# Nanobody substitutions against a surface-adhesin protein E-like domain

The target is a surface-adhesin protein E-like domain-containing protein from Pseudomonadota.

Target sequence: MNKLITVILGLLLSSACYASGNWVKIMENEDAVLFLDKDSITQTQVEHVKRAELIFNNKKNAYSTVTVYEINCKSKQDHRVKISDYEKADAQGKLLGSQVINEPLEPADQRAVDLICH

Starting nanobody, numbered sequentially: QVQLAESGGGLVQAGGSLRLSCAASGRTFRLGTDGWFRQAPGKERDFVAGIGFFSGEPYYADSVKGRFTITRDNYKNTLYLQMDSLKPEDTAVYYCKGYWVDKKKGRLRIVWGQGTLVTVSS

Predicted starting complex, target first:
């Protein structure tokens, strides 16, 4: 099922890890659930800056939204840099559109540091 | 579409207090980081306070810790910023930022308000 997610995150094979199941639930309410895709975590070209994908699933319909998150693991600041909409839940189906976002930097949540910075 | 409307700005003397509100029309503040930012003349827009996307807990810029309190009323779909012990350095246009879900499309969107001016006189 989630082998597509493994392909999106590049080729990482661990015999003990089912890569499609390596999502951490960050938040859930009556309308939506939000995941961090741990296999999406990558080192960017900028020293100390890592990138990760957060997947938002709407509970009422099939669409999903992925935001690209960047965190500086030294300065402990972060922001979102991109938002993309998908036709189906779990970032599946056709990419419907993308938008680069210019969010100001903010202090990183300690949980985000713990999950993303290693 | 969702609009965010800040209110509660104004002129106040140093040491005073203001409470900012950010009301969402047409949608709810239900997800992720909901936050306040400010922009002083000639400066970039800087983070003030937010509700943590990963933890769900309030967090603050160092310059406002202990003086400002962010809260969210999910029933009223309103984000608040209580600002106490105000200083002239707090003078800025204050913006709220929210995440909301378009009910028809189910898309997550990021929206900024138009801003409310806070002036703190000496």
């Amino acid at each position: 099922m989630n082998k597509l997610i493994t392909v999106i995150l590049g080729l990482l094979l661990s015999s003990a890890c089912y890569a499609s199941g390596n999502w951490v639930k960050i938040m859930e309410n009556e309308d939506a659930v939000l995941f961090l895709d741990k296999d999406s975590i990558t080192q960017t070209q900028v020293e100390h800056v890592k990138r990760a994908e957060l997947i938002f699933n709407n509970k009422k319909n099939a669409y999903s939204t992925v935001t690209v998150y960047e965190i500086n693991c030294k300065s402990k600041q972060d922001h979102r840099v991109k938002i993309s909409d998908y036709e189906k839940a779990d970032a599946q189906g056709k990419l419907l559109g993308s938008q680069v976002i210019n969010e100001p930097l903010e202090p990183a949540d300690q949980r985000a540091v713990d999950l993303i910075c290693h | 579409q969702v609009q965010l409307a800040e209110s509660g700005g104004g002129l106040v003397q140093a040491g005073g207090s203001l409470r900012l509100s950010c009301a969402a029309s047409g949608r709810t503040f239900r997800l992720g980081t909901d936050g306040w930012f400010r922009q002083a003349p000639g400066k970039e827009r800087d983070f003030v306070a937010g509700i943590g996307f990963f933890s769900g807990e309030p967090y603050y810029a160092d310059s406002v810790k202990g003086r400002f309190t962010i809260t969210r009323d999910n029933y009223k779909n309103t984000l608040y910023l209580q600002m106490d012990s105000l200083k002239p350095e707090d003078t800025a246009v204050y913006y709220c930022k929210g995440y909301w879900v378009d009910k028809k499309k189910g898309r997550l969107r990021i929206v900024w308000g138009q801003g409310t001016l806070v002036t703190v006189s000496s």

Every structure and binding outcome here is a prediction, with no experimental measurement behind it.

## Leu31Phe/Tyr99Leu/Lys105Thr/Leu108Gly

Is this variant predicted to bind better than the starting design, worse, or about the same?

Worse. In CDR1, Phe31 keeps leucine's contacts with the target's Ala32 and Phe56. In CDR3, position 99 loses hydrogen bonds to target Arg80 and Glu103, and Thr105 only grazes target Tyr63. Gly108 keeps a backbone hydrogen bond to target Thr65 but gives up packing there and on Phe56. These losses probably add up, and the start remains the incumbent.

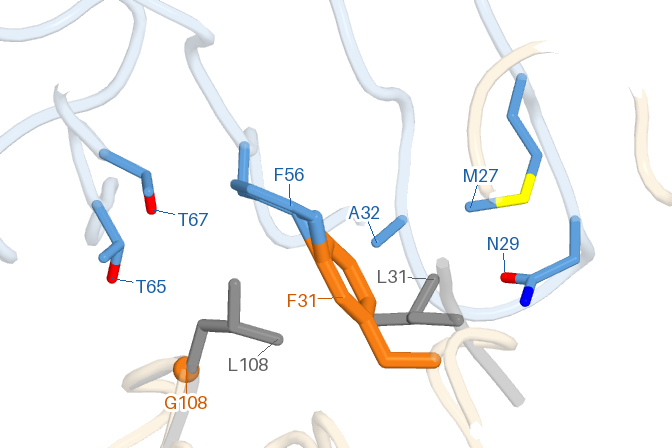
Leu31Phe and Leu108Gly near target Ala32, Phe56 and Thr65, with old side chains gray, new ones orange and target residues blue. Each close-up shows one of several predicted models, with close polar atoms joined by dashes; the text counts only contacts that most of the models share.

## Val101Tyr

Does Val101Tyr increase predicted binding, decrease it, or leave it unchanged?

It decreases it sharply. Val101 in CDR3 rests against the target's Phe56, and the variant has no reliable docking position. A large ring may not fit with the loop seated this way.

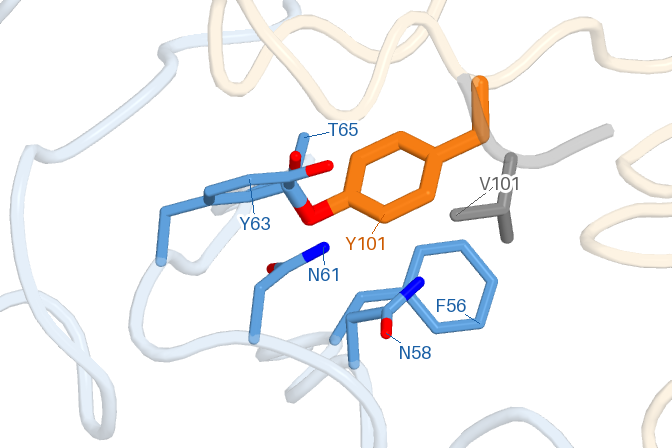
Val101Tyr beside target Phe56 and Tyr63.

## Gly32Ser/Tyr59Phe/Lys97Gln/Leu108Tyr

True or false: this variant is predicted to bind less well than the incumbent?

True, by a wide margin. Phe59 in CDR2 lacks the hydroxyl for hydrogen bonding to target Glu106, and Gln97 lacks the charge for a salt bridge to Glu103. Binder positions 32 and 108 also grow, beside target Met27 and Phe56 respectively. No dependable complex emerges, and no single cause can be picked out.

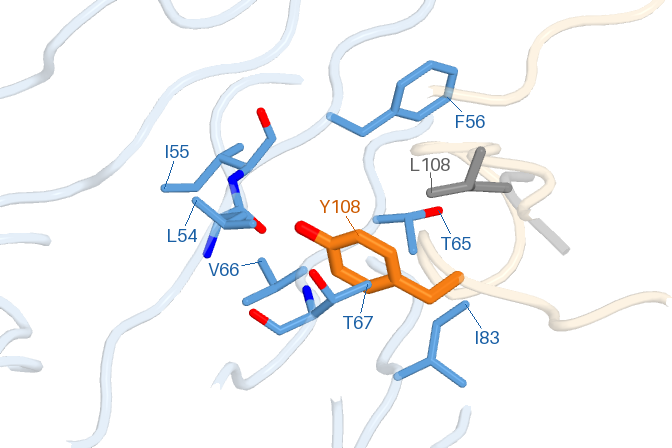
Leu108Tyr, laid onto the earlier pose, near target Phe56 and Thr65.

## Leu108Thr

Is Leu108Thr bad news for predicted binding?

Yes, it suffers, and the placement becomes uncertain. Leu108 lies against the target's Phe56 and Thr65. Shorter, more polar threonine probably covers that patch less well in this arrangement.

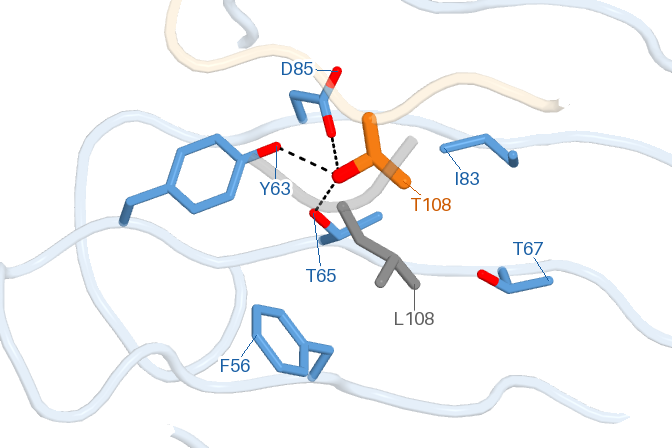
Leu108Thr among target Phe56, Thr65 and Ile83.

## Gly32Ile/Lys104Val/Gly106Leu/Arg107Tyr

Is the predicted binding better, worse or tied?

Far worse, with no trustworthy pose. Tyr107 cannot reproduce arginine's salt bridge to target Asp85, and bulky side chains replace two glycines that skim the target. Lys104 had no steady contact to lose. Crowding and lost charge are both plausible causes.

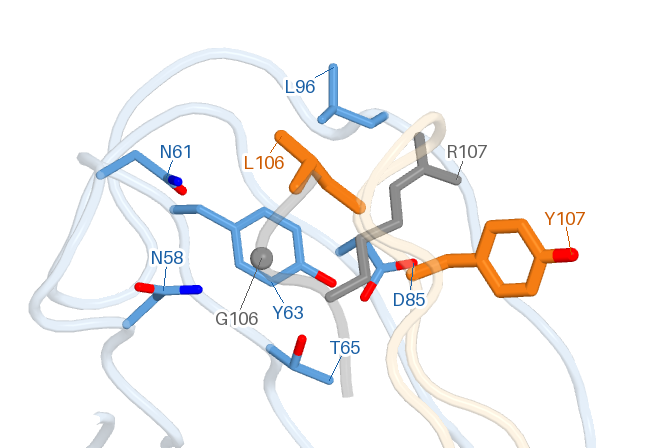
Arg107Tyr and Gly106Leu near target Asn58, Tyr63 and Asp85.

## Leu31Ala/Lys104Arg/Gly106Leu/Ile110Thr

Does modelled binding rise, fall or hold?

It falls steeply, and docking is unresolved. The binder's Leu31 had pressed against target Ala32 and Phe56, and its Ile110 against Glu103. Shrinking both may remove useful packing, while Leu106 could strain CDR3.

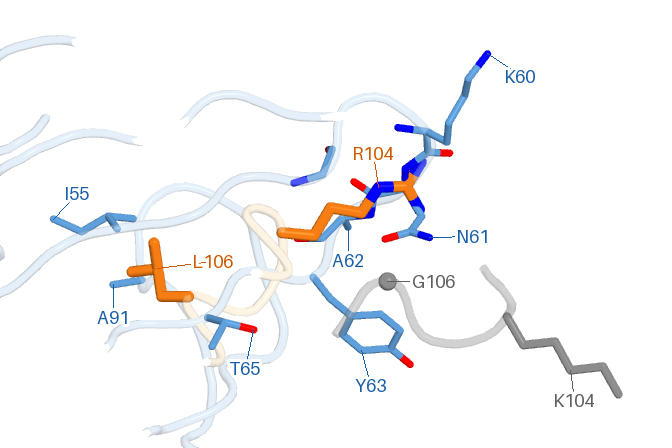
Gly106Leu and Lys104Arg, laid onto the earlier pose, near target Asn58, Asn61 and Tyr63.

## Tyr59Glu/Ile110Glu

True or false: predicted binding drops below the incumbent's?

True, and the model cannot settle on a placement. Tyr59 had hydrogen bonded to target Glu106 and leaned on Pro107, while Ile110 met Glu103. Each new glutamate would face a target glutamate, so repulsion is a likely explanation.

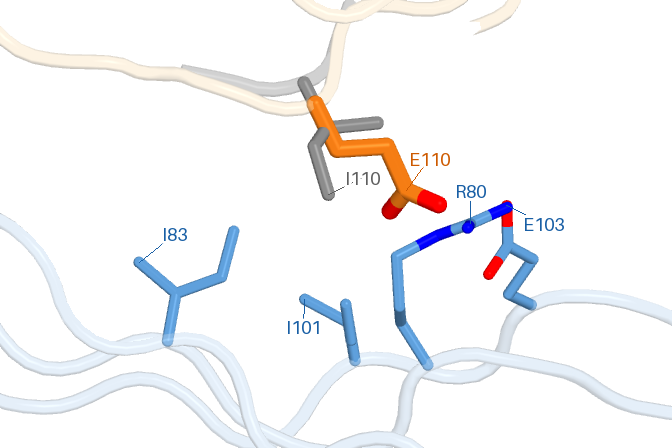
Ile110Glu near target Arg80, Ile101 and Glu103.

## Tyr99His/Lys105Arg/Gly106Leu/Arg107Tyr

Do these CDR3 substitutions hurt predicted binding?

Yes, badly, leaving no convincing complex. His99 may not reach tyrosine's partners, target Arg80 and Glu103, and Arg105 alters the contact with target Tyr63. The variant also repeats the bulk at binder position 106 and the lost charge at 107.

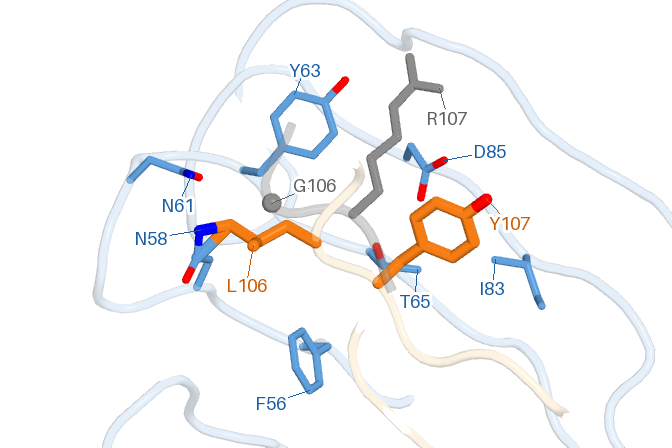
Gly106Leu and Arg107Tyr near target Asn61, Tyr63 and Asp85.

## Ile110Ser

Is Ile110Ser predicted to do better, worse or the same?

Much worse, and its pose is unreliable. Ile110 in CDR3 sits against the target's Glu103. This lone substitution suggests that nonpolar bulk matters here even beside a charged residue, whether for packing or for supporting the loop.

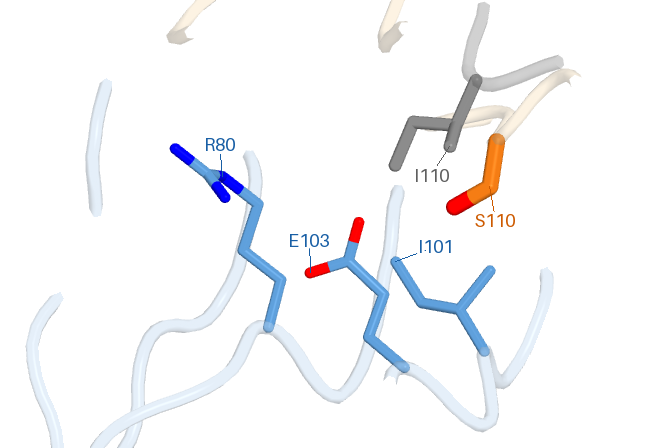
Ile110Ser, laid onto the earlier pose, near target Arg80, Ile101 and Glu103.

## Ser55Lys/Lys97Arg/Arg107Asn/Ile110Arg

Is computed binding increased, decreased or unchanged?

Greatly decreased, with no firm docking. Ser55 in CDR2 had hydrogen bonded to target Asp109, and Asn107 forfeits the charge pairing with Asp85. Arginines at binder positions 97 and 110 could pair with target Glu103, but might also repel nearby Arg80.

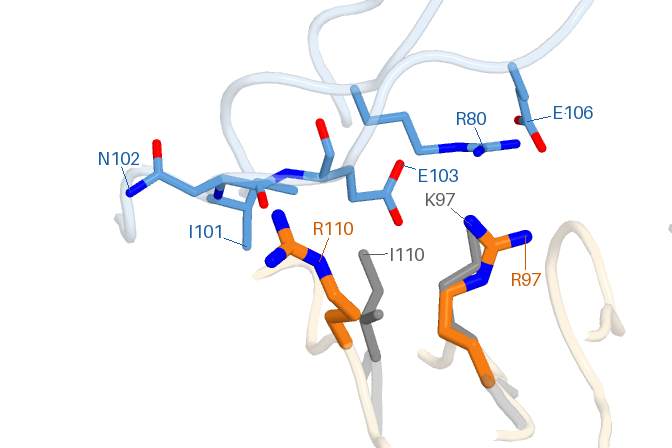
Ile110Arg and Lys97Arg, laid onto the earlier pose, near target Arg80, Glu103 and Glu106.

## Gly106Ala

True or false: Gly106Ala is expected to weaken binding?

True, and the pose becomes doubtful. The binder's Gly106 only brushes target Phe56, Asn58 and Asn61, so lost contacts explain little. With CDR3 in this position, even a methyl group may be awkward.

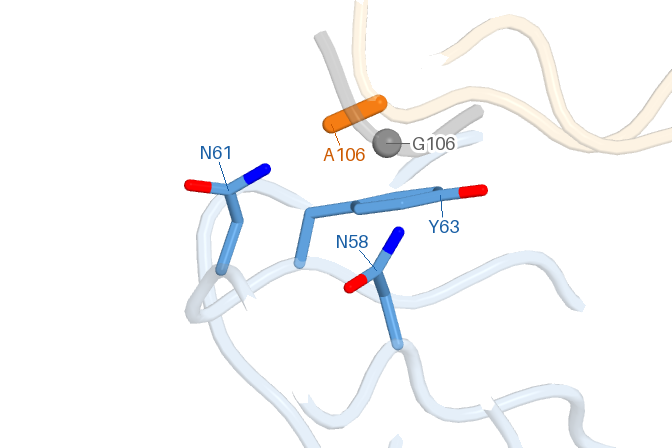
Gly106Ala beside target Asn58, Asn61 and Tyr63.

## Arg30Asn/Gly106Ile

Is this pair bad news for modelled binding?

Yes, it suffers heavily, and no clear pose remains. Asn30 in CDR1 cannot keep the salt bridge to target Asp31, and Ile106 adds a branched side chain where alanine was already unfavorable. Either could contribute.

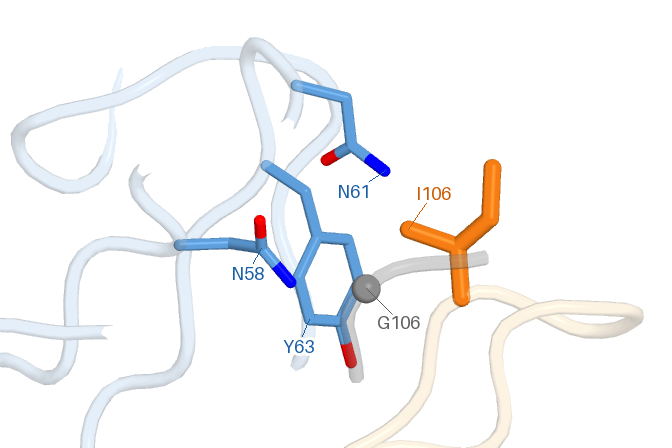
Gly106Ile beside target Asn58, Asn61 and Tyr63.

## Thr33Arg/Phe53Tyr/Val101Tyr/Leu108Thr

Is this combination predicted to be better, worse or a tie?

Better, and it becomes the incumbent. The binder shifts on the target. In CDR1, Thr33 made little contact, whereas Arg33 forms salt bridges to target Asp78 and Glu106, despite the like charge of nearby Arg80. In CDR2, position 53 leaves target Leu34, Leu54 and Arg80 for Asn29 and Phe56, adding a backbone hydrogen bond to Asn29.

In CDR3, Tyr101 now rests on target Tyr63. Thr108 packs against Ile83, hydrogen bonds to Asp85, and makes backbone hydrogen bonds with Asp85 and Gln99, both in target strands. These two substitutions were each unfavorable alone, so the shift may give them more suitable partners. None of the four can be credited individually.

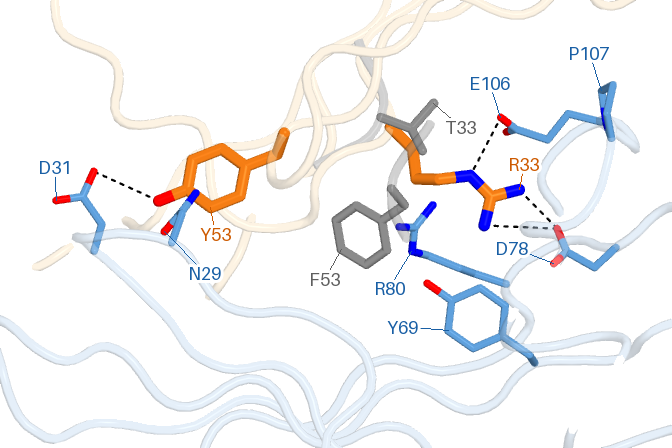
Phe53Tyr and Thr33Arg near target Asn29, Asp78, Arg80 and Glu106, with the old binder laid onto the new pose.

## Gly106Arg

Does Gly106Arg raise predicted binding, lower it, or leave it alone?

It raises it, and the substitution is carried forward. After the shift, Gly106 lies loosely beside target Asp85 and Leu96. Arginine's long side chain packs against Leu96, and neighboring Arg107 gains a salt bridge to Asp85, though binder Leu31 loses a backbone hydrogen bond to target Arg80. The earlier intolerance of side chains at 106 probably belonged to the old pose.

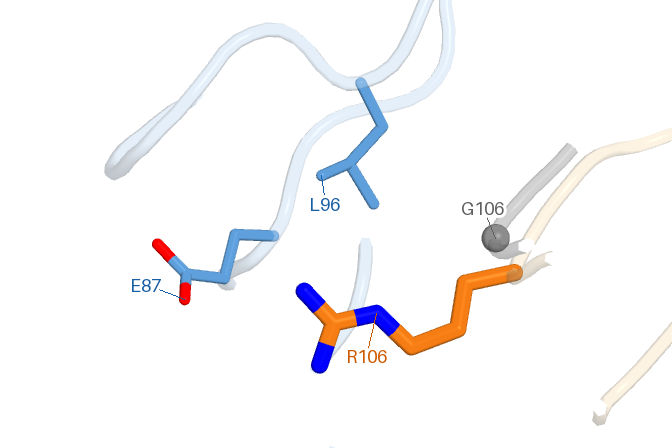
Gly106Arg beside target Glu87 and Leu96.

## Arg33Thr/Tyr101Arg/Arg106Lys/Thr108Leu

True or false: this variant is predicted to fall short of the incumbent?

True, far short, with no reliable placement. Thr33 cannot form the salt bridges to target Asp78 and Glu106, and Leu108 lacks threonine's hydrogen-bonding hydroxyl. The side chains meeting target Tyr63 and Leu96 change too. Together, these losses probably undermine the shifted pose.

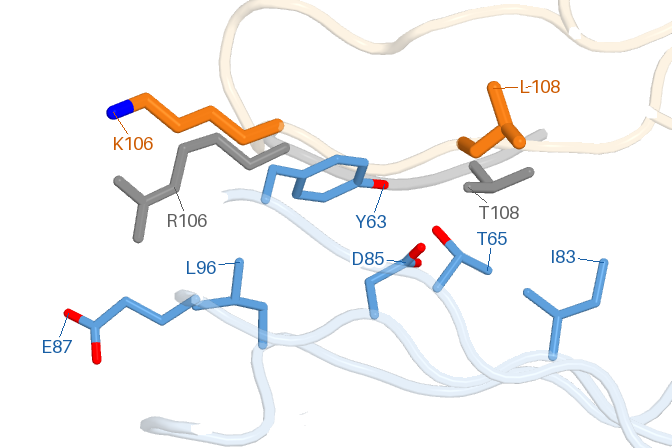
Thr108Leu and Arg106Lys near target Ile83, Asp85 and Leu96.

## Phe54Leu/Arg107Ser

Is this pair bad news for predicted binding?

No, it is roughly neutral, and the incumbent stays. In CDR2, position 54 trades contacts around target Ile26, Leu54 and Arg111 for Met27, Ala32 and Leu34. Ser107 loses the salt bridge to target Asp85 and the packing on Leu96 and Gly97. A new salt bridge between binder Glu57 and target Arg111 may compensate.

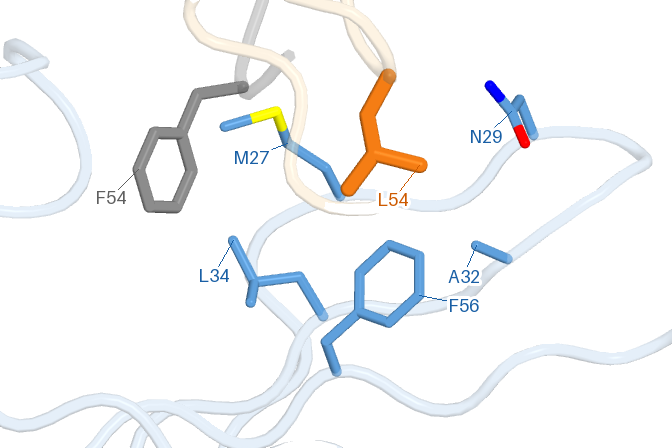
Phe54Leu near target Met27, Ala32 and Leu34, with the old binder laid onto the new pose.

## Ser55Asp/Tyr99Thr

Is the computed outcome better, worse or tied?

Far better, and both substitutions are kept. Ser55 had hydrogen bonded to target Asp109, while negatively charged Asp55 forms a salt bridge with Arg111 on a target helix. Thr99 keeps a hydrogen bond to target Arg80 but gives up the one to Glu103, along with tyrosine's packing. Binder Ile110 now meets Arg80, perhaps using the freed space. The two contributions cannot be separated.

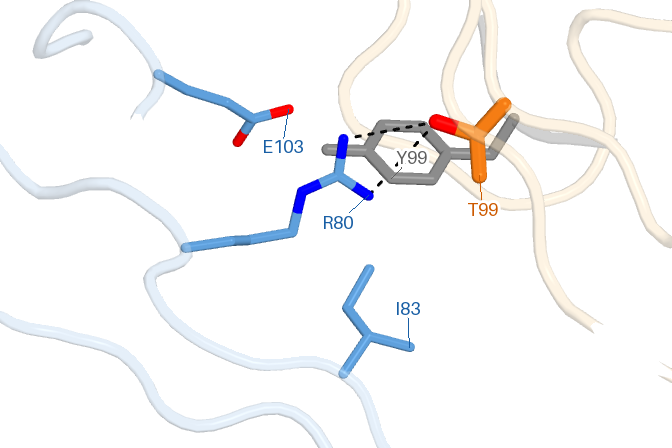
Tyr99Thr near target Arg80, Ile83 and Glu103.

## What the predictions favor

The best design carries Thr33Arg/Phe53Tyr/Ser55Asp/Tyr99Thr/Val101Tyr/Gly106Arg/Leu108Thr. It is predicted to bind far better than the start, with a confidently modelled interface.

Final sequence: QVQLAESGGGLVQAGGSLRLSCAASGRTFRLGRDGWFRQAPGKERDFVAGIGYFDGEPYYADSVKGRFTITRDNYKNTLYLQMDSLKPEDTAVYYCKGTWYDKKKRRTRIVWGQGTLVTVSS

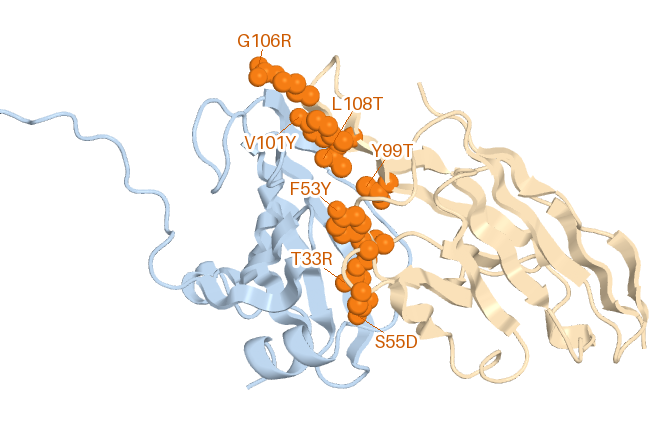
The final complex, with the target pale blue, the binder pale orange and side chains that differ from the start as orange spheres.

The predictions favor matched charges: binder Arg33 against target Asp78 and Glu106, Lys97 against Glu103 and Glu106, and Asp55 against Arg111. Binder Arg107 pairs with target Asp85, although it could be replaced without predicted loss alongside Phe54Leu.

They also favor large, mostly aromatic side chains at binder positions 53 and 54 over the target strands around Asn29, Ala32 and Phe56. Tyr101 suits target Tyr63, and long Arg106 suits Leu96. Small hydroxyl-bearing residues fit at 99, facing target Arg80, and at 108, facing Thr65 and Asp85. Binder Tyr59 and Ile110 are worth keeping, as are framework residues Phe37, Arg45, Phe47 and Trp112 on the target loop around Pro104 and Pro107.

The models argue against polar replacements for binder Ile110, and probably against acids facing target Glu103 and Glu106. Avoid carrying the preferences at binder positions 101, 106 and 108 from one pose to another, since their current side chains are favored only in the shifted arrangement.